User: I'm trying to learn what makes a nanobody suit the 3'-5' exoribonuclease from Salmonella enterica. Here are the two starting sequences.
Target, the exoribonuclease (possibly one domain of it): MTDVFVYVFPLSKKTNAAPACFSAVFFDGLQGGFGNDFYIQVDVESSRQAGLDVSQELLRAAMKSGANGNSVFSGENRCSLRLALHALLGFLFVKPETAALKTSPDSLRIWTNSPSIMSAALQCFGLDEKWNVHPLDFQTIVTAGDLLGLKEPNFSSTEPVEIAREHATYLAELLHRLNQKKRLSVVK
Binder, the starting nanobody: QVQLQESGGGLVQAGGSLRLSCAASGRIFGIYVTGWFRQAPGKEREFVTAITPNGDFTNYADSVKGRFTISRDNAKNTAYLQMNSLKPEDTAVYYCAGVGSRGHGDSKPTLYWGQGTQVTVSS

Backbone model:
């Protein structure tokens, strides 16, 4: 699979918002199937120390939702921002069984709900230098989907991996429709 | 379950060197990152370094850049921390950490911690 959606849960409305978690799912843009997925919670204080922005209002709201068992702050698996970003890069590019690359970096398409938040986080530690593919903005795809007659997406999940799956599903539908239009563009 | 075991800590004079090891055992489906953290008495645990399995993404805390080197031996599921030019302020308990999958298709990688190894740097 050469497509992956990375969902970033923001803790502010700013472009340098601290991520509360990352989730990701590989998917097949033509067949619509899912591959491996990923989820990691980020320690908020490590993000503050790195200079990322945290809204106390959003943090309090996110912490209160944790009482329902679906919080991005629940559990014992919170990682420092540095460790979480390295784990994400390892998930995106490396087969953990062999340490080999999963695919050519040039062939991997990385989609996200927030390229600015991903870039700001990577730049805190100079990790953007290893970033071979610029993340593609999901909101741009929603605009293209509207032009192709797709319904505006209505995402319902509060689980970060399922949120990533919902976004990937929309992308797969868009890519499927684009492939159909390419076939119909043959001169008659 | 993955278990992480540190070794190689001890007492060393300032300017000396130590090499720490972090051996992973148990069922290991895949580790996305291995790292080292340290905690001095009365201080919070702090990041030291991290490495991905292929070595392409490494990072070091500013306080250890140029003195510490992380490496891996994937055949042994072991990470190493070479610590050179040690200073008294490097005195801490050093913890190995890993983020990895508990099994094929596991969507929630687990953060694993070792038990820690003491490093003491004397003046």
């Amino acid at each position: 699979m050469t497509d992956v959606f990375v969902y970033v849960f923001p803790l502010s409305k700013k472009t340098n918002a601290a991520p509360a978690c990352f989730s990701a799912v590989f998917f097949d843009g033509l067949q619509g199937g899912f591959g491996n997925d990923f989820y990691i919670q980020v320690d908020v204080e490590s993000s503050r120390q790195a200079g990322l922005d945290v809204s106390q209002e959003l943090l309090r709201a996110a912490m209160k939702s944790g009482a329902n068992g679906n919080s991005v702050f629940s559990g014992e698996n919170r990682c420092s921002l540095r460790l979480a970003l390295h784990a994400l890069l390892g998930f995106l590019f490396v087969k953990p069984e062999t340490a080999a690359l999963k695919t050519s970096p040039d062939s991997l398409r990385i989609w996200t709900n927030s390229p600015s938040i991903m870039s700001a986080a990577l730049q805190c530690f100079g990790l953007d230098e290893k970033w071979n593919v610029h993340p593609l903005d999901f909101q741009t795809i929603v605009t293209a989907g509207d032009l192709l007659g797709l319904k505006e997406p209505n995402f319902s999940s509060t689980e970060p991996v399922e949120i990533a799956r919902e976004h990937a599903t929309y992308l797969a539908e868009l890519l499927h429709r684009l492939n159909q239009k390419k076939r119909l563009s043959v001169v008659k | 379950q993955v278990q992480l075991q540190e070794s190689g800590g001890g007492l060393v004079q300032a300017g000396g060197s130590l090499r720490l090891s972090c051996a992973a055992s148990g069922r290991i489906f895949g580790i996305y990152v291995t790292g080292w953290f340290r905690q001095a008495p009365g201080k919070e645990r702090e990041f030291v370094t991290a490495i991905t399995p292929n070595g392409d993404f490494t990072n070091y805390a500013d306080s250890v850049k140029g003195r510490f080197t992380i490496s891996r031996d994937n055949a042994k599921n072991t990470a190493y921390l070479q610590m050179n030019s040690l200073k008294p302020e490097d005195t801490a308990v050093y913890y190995c950490a890993g983020v990895g999958s508990r099994g094929h298709g596991d969507s929630k990688p687990t953060l694993y911690w070792g038990q820690g190894t003491q490093v003491t740097v004397s003046s």
How does the starting design sit on the target?

Advisor: The model finds no placement it trusts, so there are no starting contacts to describe. The site in question combines helix residues such as Arg82, His86 and Trp131, a strand around Asp37 to Ile40, and loops around Asn77 and Ala99. Every structure and every outcome here is computed by a model, not measured in a laboratory. Binder residues are numbered straight along the chain.

User: Take the binder's CDR2 first. What about Asn59 to Asp?

Advisor: Asn59 has no reliable contacts to lose. The variant ranks far better and becomes the baseline. Asp59 now forms a salt bridge with target Arg82, and it hydrogen-bonds to His86 while resting against it. The likely reason is charge: Asp is negative and Arg82 positive, whereas Asn is neutral.

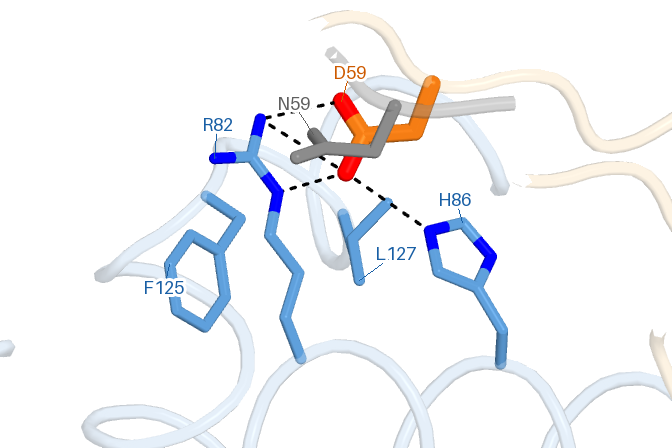
Asn59 to Asp, with the old side chain in gray, the new one in orange and target residues Arg82, His86, Phe125 and Leu127 in blue. Here and below, any dashes link polar atoms that lie close in one sampled model; some don't hold up in repeat predictions, and the text doesn't count them.

User: Next, three mutations together: Asp56 to Gly, Asp59 to Asn and Lys108 to Gly?

Advisor: In the baseline, Asp56 grazes target Leu101 and Trp131, Asp59 holds Arg82 and His86, and Lys108 in CDR3 lies against Tyr39. This variant ranks far worse, so the baseline stands. The trusted pose disappears, and all three residues' contacts go with it. Losing the charge at 59 probably matters, since the start also had Asn there, but the trial doesn't separate the three.

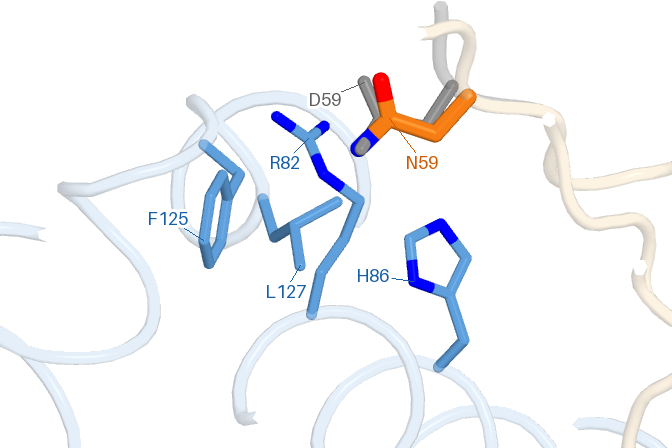
Asp59 to Asn, shown with target residues Arg82, His86, Phe125 and Leu127.

User: And Asn54 to Ser with Lys108 to Gly and Pro109 to Lys?

Advisor: Asn54 rests on target Val94, Lys108 on Tyr39 and Pro109 on Phe38. The combination is predicted to destabilize the complex severely, and the baseline is kept. Ser54 pairs backbone to backbone with Ala99, Gly108 makes a backbone hydrogen bond to Asn77, and Lys109 sits against Glu76. However, neighbouring Ser107 loses its contacts with Asp37 and Tyr39. Glycine's missing side chain may contribute, though no single mutation can be blamed.

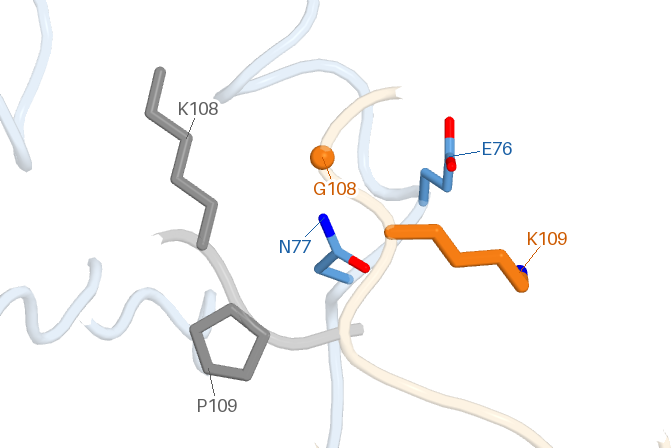
Lys108 to Gly and Pro109 to Lys near target Glu76 and Asn77, with the old binder laid onto the new pose.

User: Back to CDR2: Thr52 to Val?

Advisor: Thr52 makes only faint contact with target His86 and Gly90. With Val the design ranks better, and this is the new baseline. Val52 settles against Trp131, plausibly because its apolar side chain suits that broad aromatic surface better than Thr's hydroxyl does.

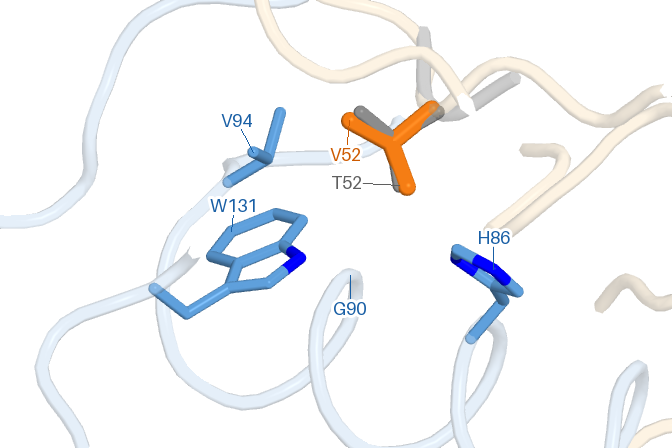
Thr52 to Val, shown with target residues His86, Gly90, Val94 and Trp131.

User: What if Pro53 becomes Gly, Asn54 becomes Ser and Asp56 becomes Gly?

Advisor: Pro53 lies against target Val94 and Ala99, Asn54 against Val94, and Asp56 has no lasting contact. The trio is predicted to stabilize the complex further, so it is carried forward. Gly53 and Gly56 touch the target only lightly. Ser54 hydrogen-bonds to Ala99 through both its backbone and its side chain. Ser's small polar side chain may suit this exposed backbone, but the gain belongs to the three together.

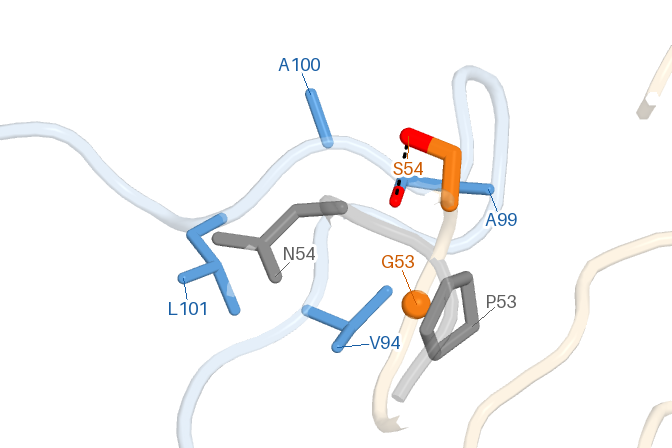
Pro53 to Gly and Asn54 to Ser, shown with target residues Val94, Ala99, Ala100 and Leu101.

User: In CDR1, how about Ile31 to Arg?

Advisor: Ile31 just brushes target Val94 and Ala99. The Arg variant ranks worse, and the baseline doesn't change. Arg31 actually gains contact, lying along Phe91 and Pro96, while the binder's Asn74 loses its hydrogen bond to the backbone of Thr98. Placing a charge beside apolar residues may be the cost, but the contacts alone don't settle it.

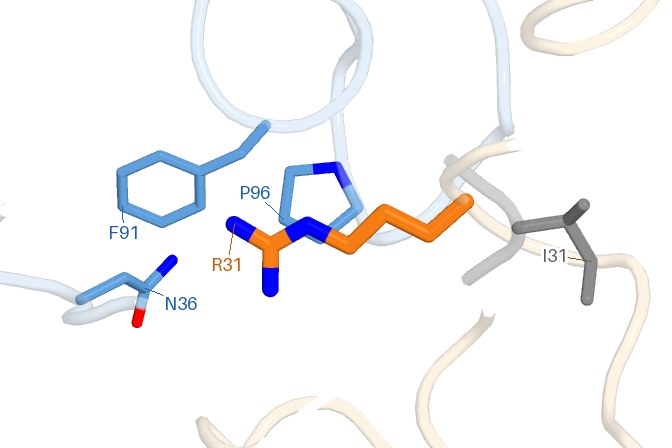
Ile31 to Arg, shown with target residues Asn36, Phe91 and Pro96.

User: Then Ile31 to Val, Tyr32 to Trp and Leu111 to Ser, all at once?

Advisor: Ile31 still touches little. Tyr32 rests on target Gly90, Phe91 and Pro96, while Leu111 in CDR3 covers Asn77 and Cys79 and makes a backbone hydrogen bond to Asn77. The variant ranks worse and is dropped. The pose shifts: Val31 moves onto Phe38, Ala87 and Gly90, Trp32 finds no stable partner, and Ser111 keeps only Cys79. Ser offers less apolar surface than Leu, which may hurt, but the three effects can't be separated.

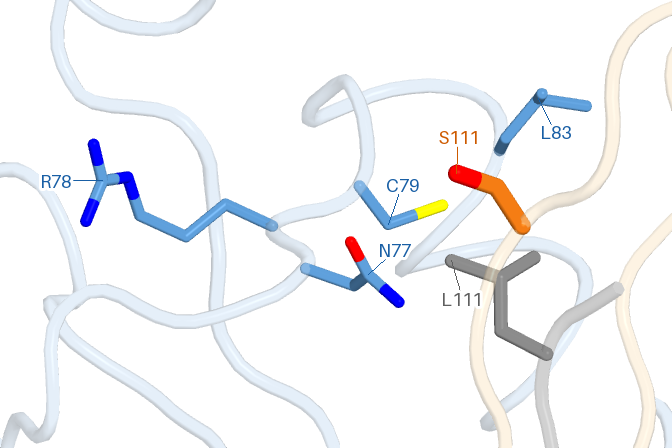
Leu111 to Ser, shown with target residues Asn77, Arg78, Cys79 and Leu83.

User: Lys108 alone, to Asn?

Advisor: In the current baseline Lys108 only skims target Asp37. The mutation is predicted to destabilize the complex, so Lys stays. Asn108 does sit against Tyr39, so the visible contacts don't explain the drop. One possible factor is the loss of a positive charge near the negative Asp37.

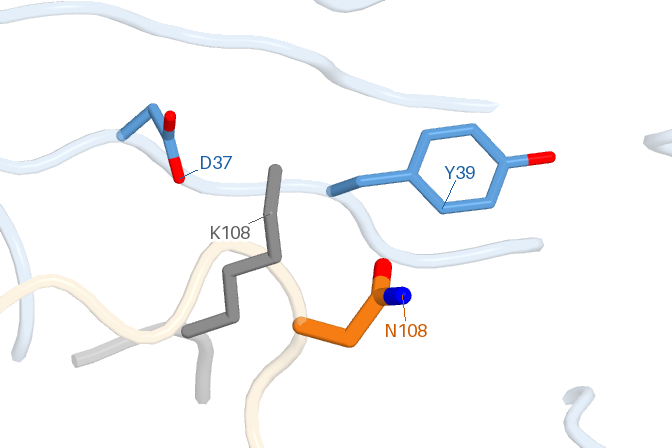
Lys108 to Asn, shown with target residues Asp37 and Tyr39.

User: And Leu111 alone, to His?

Advisor: Leu111 lies over target Asn77 and Cys79, with its backbone bonded to Asn77. His ranks worse, and the baseline holds. His111 keeps Cys79 but loses both contacts with Asn77, and Pro109 loses its own backbone bond to Asn77. His is more polar than Leu and probably fits this spot less well.

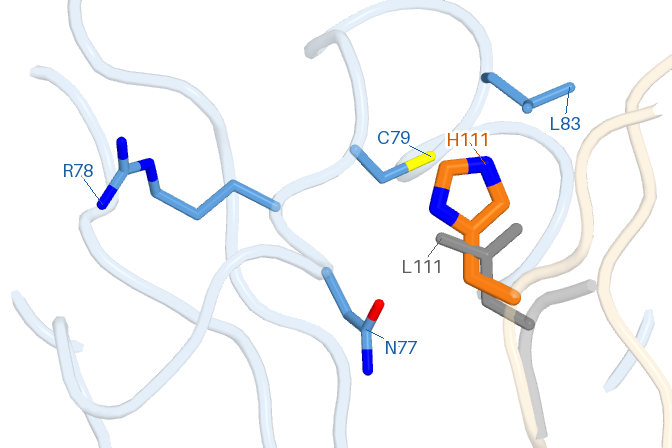
Leu111 to His, shown with target residues Asn77, Arg78, Cys79 and Leu83.

User: What does Ala50 to Asn do in CDR2?

Advisor: Ala50 rests against target His86, the residue Asp59 also bonds. The variant ranks worse and isn't kept. Asn50 adds its own hydrogen bond to His86, but Asp59 loses the one it had, and Pro109's backbone bond to Asn77 goes too. The larger, polar Asn may be competing with Asp59 for the same histidine.

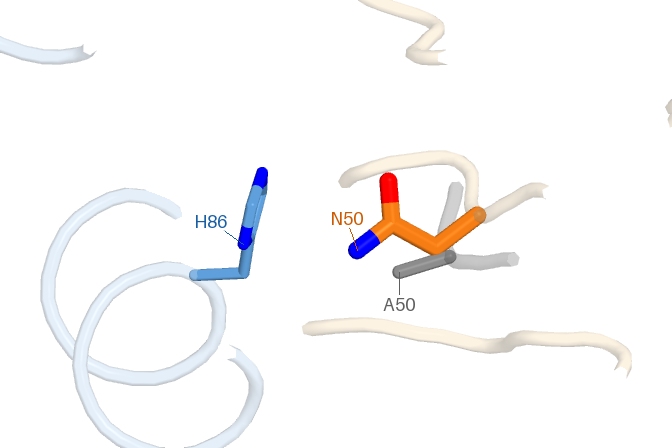
Ala50 to Asn, shown with target residue His86.

User: Another set of three: Phe57 to Arg, Ser101 to Pro and Pro109 to Lys?

Advisor: Phe57 lies on target Lys130 and Trp131. Ser101 has no steady contact, and Pro109 touches Phe38 and bonds to Asn77 through its backbone. Together the mutations rank better and form the new baseline. Arg57 covers Leu101 and Trp131, and its side chain hydrogen-bonds to the backbone of Lys130. Pro101 still touches nothing, while Lys109 sits against Glu76, a pairing of opposite charges that may help. The binder's Arg102 also gains a salt bridge with Asp37. Credit is shared among the three.

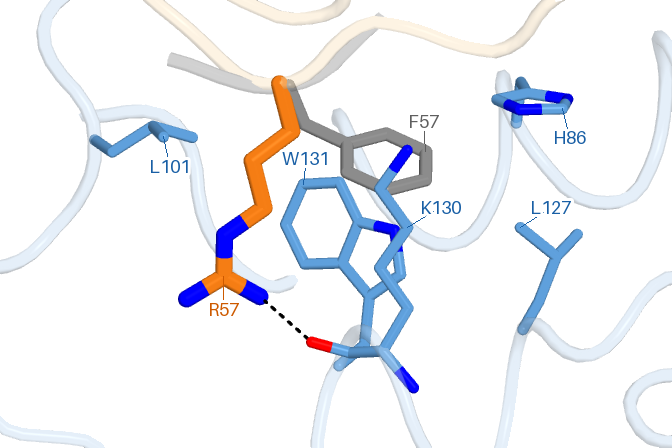
Phe57 to Arg, shown with target residues His86, Leu101, Leu127, Lys130 and Trp131.

User: Tyr32 to Phe, Gly53 to Arg and Asp59 to Lys?

Advisor: Tyr32 lies on target Gly90, Phe91 and Val94, Gly53 grazes Val94 and Ala99, and Asp59 holds Arg82 and His86. This variant ranks far worse, leaving the baseline in place. No trustworthy pose remains. Lys59 would set a positive charge facing Arg82, a likely source of repulsion, although the other two changes may add to the loss.

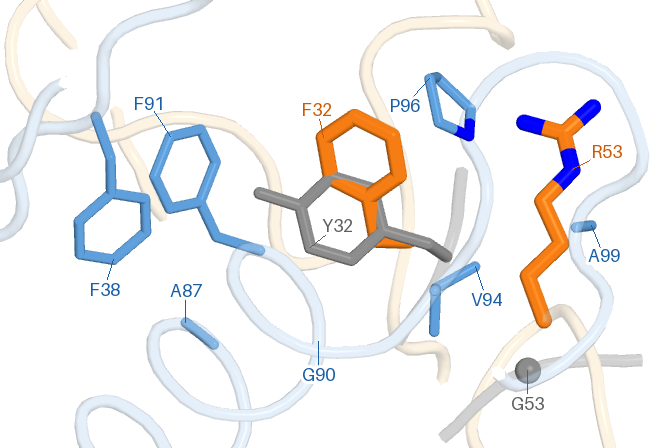
Tyr32 to Phe and Gly53 to Arg, laid onto the earlier design's pose, with target residues Phe38, Ala87, Gly90, Phe91, Val94, Pro96 and Ala99.

User: Thr110 to Val, in CDR3?

Advisor: Thr110 rests on target Asn77 and bonds to it through its backbone. The swap ranks about level, so the baseline is retained. Val110 keeps both contacts, which fits a bond that doesn't depend on the side chain; the two residues are also similar in size.

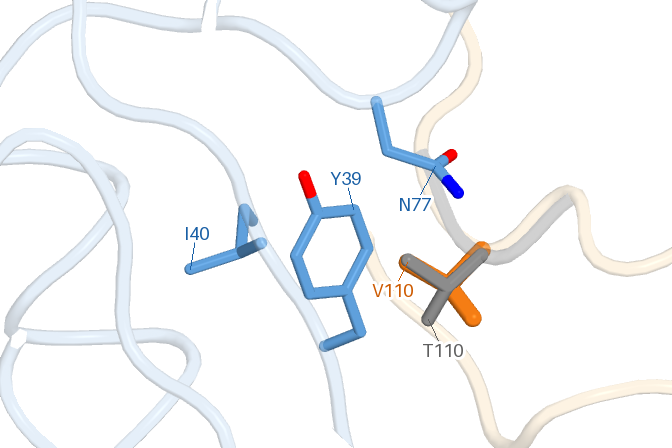
Thr110 to Val, shown with target residues Tyr39, Ile40 and Asn77.

User: Val33 to Met, Asp59 to Gln and Leu111 to Asp?

Advisor: Val33 sits against target His86, Asp59 binds Arg82 and His86, and Leu111 covers Asn77 and Cys79. The set is predicted to destabilize the complex strongly and is rejected. The binder shifts: Met33 reaches Ile40, Phe73, Cys79 and Leu83, Gln59 bonds to Ser80, and Asp111 moves to Ser71 and Val72. Neutral Gln can't replace the salt bridge to Arg82, a probable part of the loss, though not provably all of it.

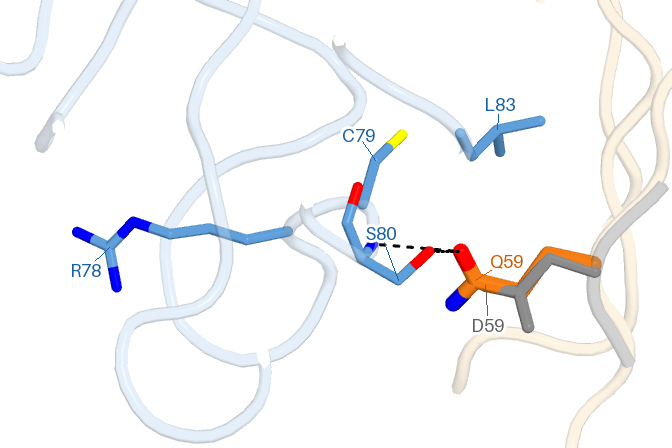
Asp59 to Gln near target Arg78, Cys79, Ser80 and Leu83, with the old binder laid onto the new pose.

User: Arg57 to Lys?

Advisor: Arg57 rests on target Leu101 and Trp131 and bonds to the backbone of Lys130. The outcome is essentially unchanged, and Arg remains in the baseline. Lys57 keeps Trp131 and the backbone bond but gives up Leu101. Both side chains are long and positively charged, which probably explains the tolerance.

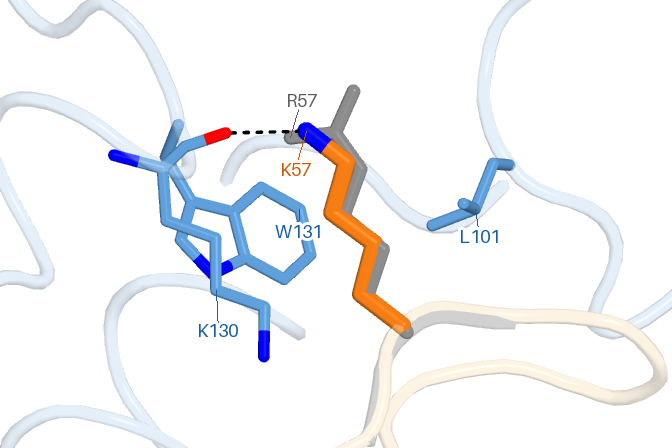
Arg57 to Lys, shown with target residues Leu101, Lys130 and Trp131.

User: Tyr32 to Gln, Arg102 to Val and Thr110 to Phe?

Advisor: Tyr32 covers target Gly90, Phe91 and Val94, Arg102 pairs with Asp37 and lies on Phe38 and Tyr39, and Thr110 holds Asn77. The variant ranks far worse and goes no further. Gln32 makes only light contact, Val102 keeps Phe38 alone, and Phe110 loses its backbone bond. Uncharged Val can't form the salt bridge, a likely cost, but the trial doesn't rank the three losses.

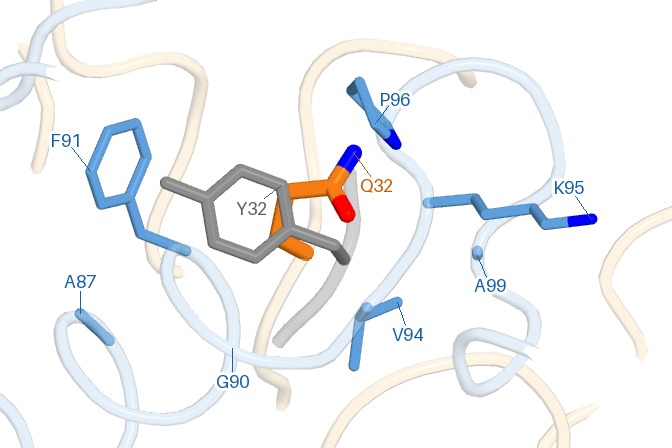
Tyr32 to Gln, shown with target residues Ala87, Gly90, Phe91, Val94, Lys95, Pro96 and Ala99.

User: Ser54 to Thr?

Advisor: Ser54 rests on target Ala99 and bonds to its backbone through both side chain and backbone. The variant scores on a par with the baseline, which keeps Ser. Thr54 repeats every contact, probably because it carries a hydroxyl too.

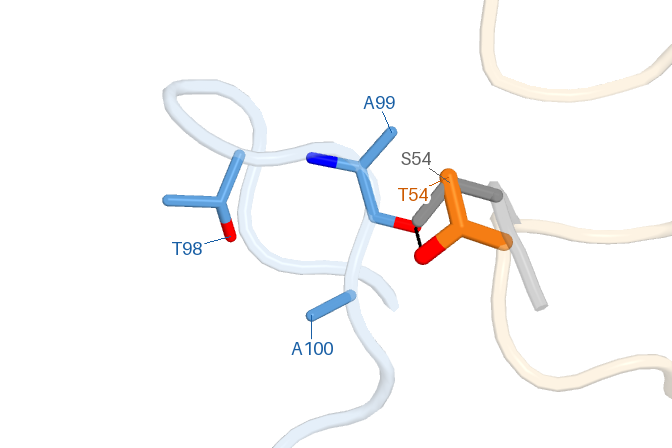
Ser54 to Thr, shown with target residues Thr98, Ala99 and Ala100.

User: And Lys108 to Arg?

Advisor: Lys108 now makes a backbone hydrogen bond to target Asn77. The prediction barely moves, and Lys is retained. Arg108 keeps that bond and the positive charge, so little of consequence seems to change.

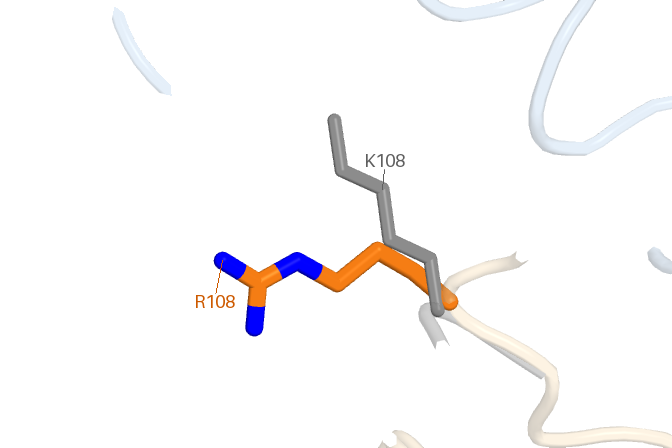
Lys108 to Arg, where no target residue is close enough to be drawn.

User: Which design comes out on top?

Advisor: The best is the variant that brought in Arg57, Pro101 and Lys109, on top of Asp59, Val52, Gly53, Ser54 and Gly56. It ranks far better than the start, with a confident predicted interface, though whether it really binds is unknown.
Final binder: QVQLQESGGGLVQAGGSLRLSCAASGRIFGIYVTGWFRQAPGKEREFVTAIVGSGGRTDYADSVKGRFTISRDNAKNTAYLQMNSLKPEDTAVYYCAGVGPRGHGDSKKTLYWGQGTQVTVSS

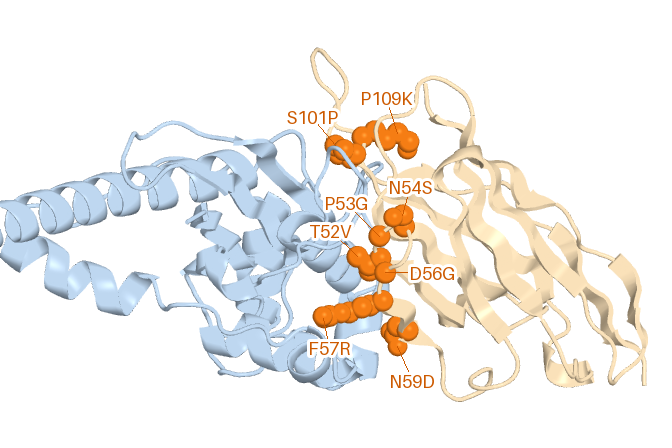
The whole final complex, with the target in pale blue, the binder in pale orange and the side chains that differ from the start as orange spheres.

User: So what does this target want from a binder?

Advisor: The predictions favor a negative charge at 59 above all. Asp there meets target Arg82 and His86, and every variant with Asn, Gln or Lys instead fares far worse, though always alongside other mutations. Nearby, keep 50 small, since Asn ranks worse, and 52 apolar, facing Trp131.

At 54, a small hydroxyl residue, Ser or Thr, suits the backbone of Ala99. At 57, a long positive side chain, Arg or Lys, reaches the backbone of Lys130 and covers Trp131.

In CDR1, Ile31 is better than Arg. Tyr32 looks worth keeping against Gly90, Phe91 and Val94, but its replacements were only tried in groups.

In CDR3, Leu111 suits Asn77 and Cys79, and His there ranks worse. Position 110 accepts Thr or Val, and 108 favors a positive residue, Lys or Arg, over Asn. Arg102 opposite Asp37 and Lys109 beside Glu76 make sense by charge, but neither is proven alone.

Above all, avoid removing or reversing the charge that faces Arg82, and avoid polar replacements at 50 and 111.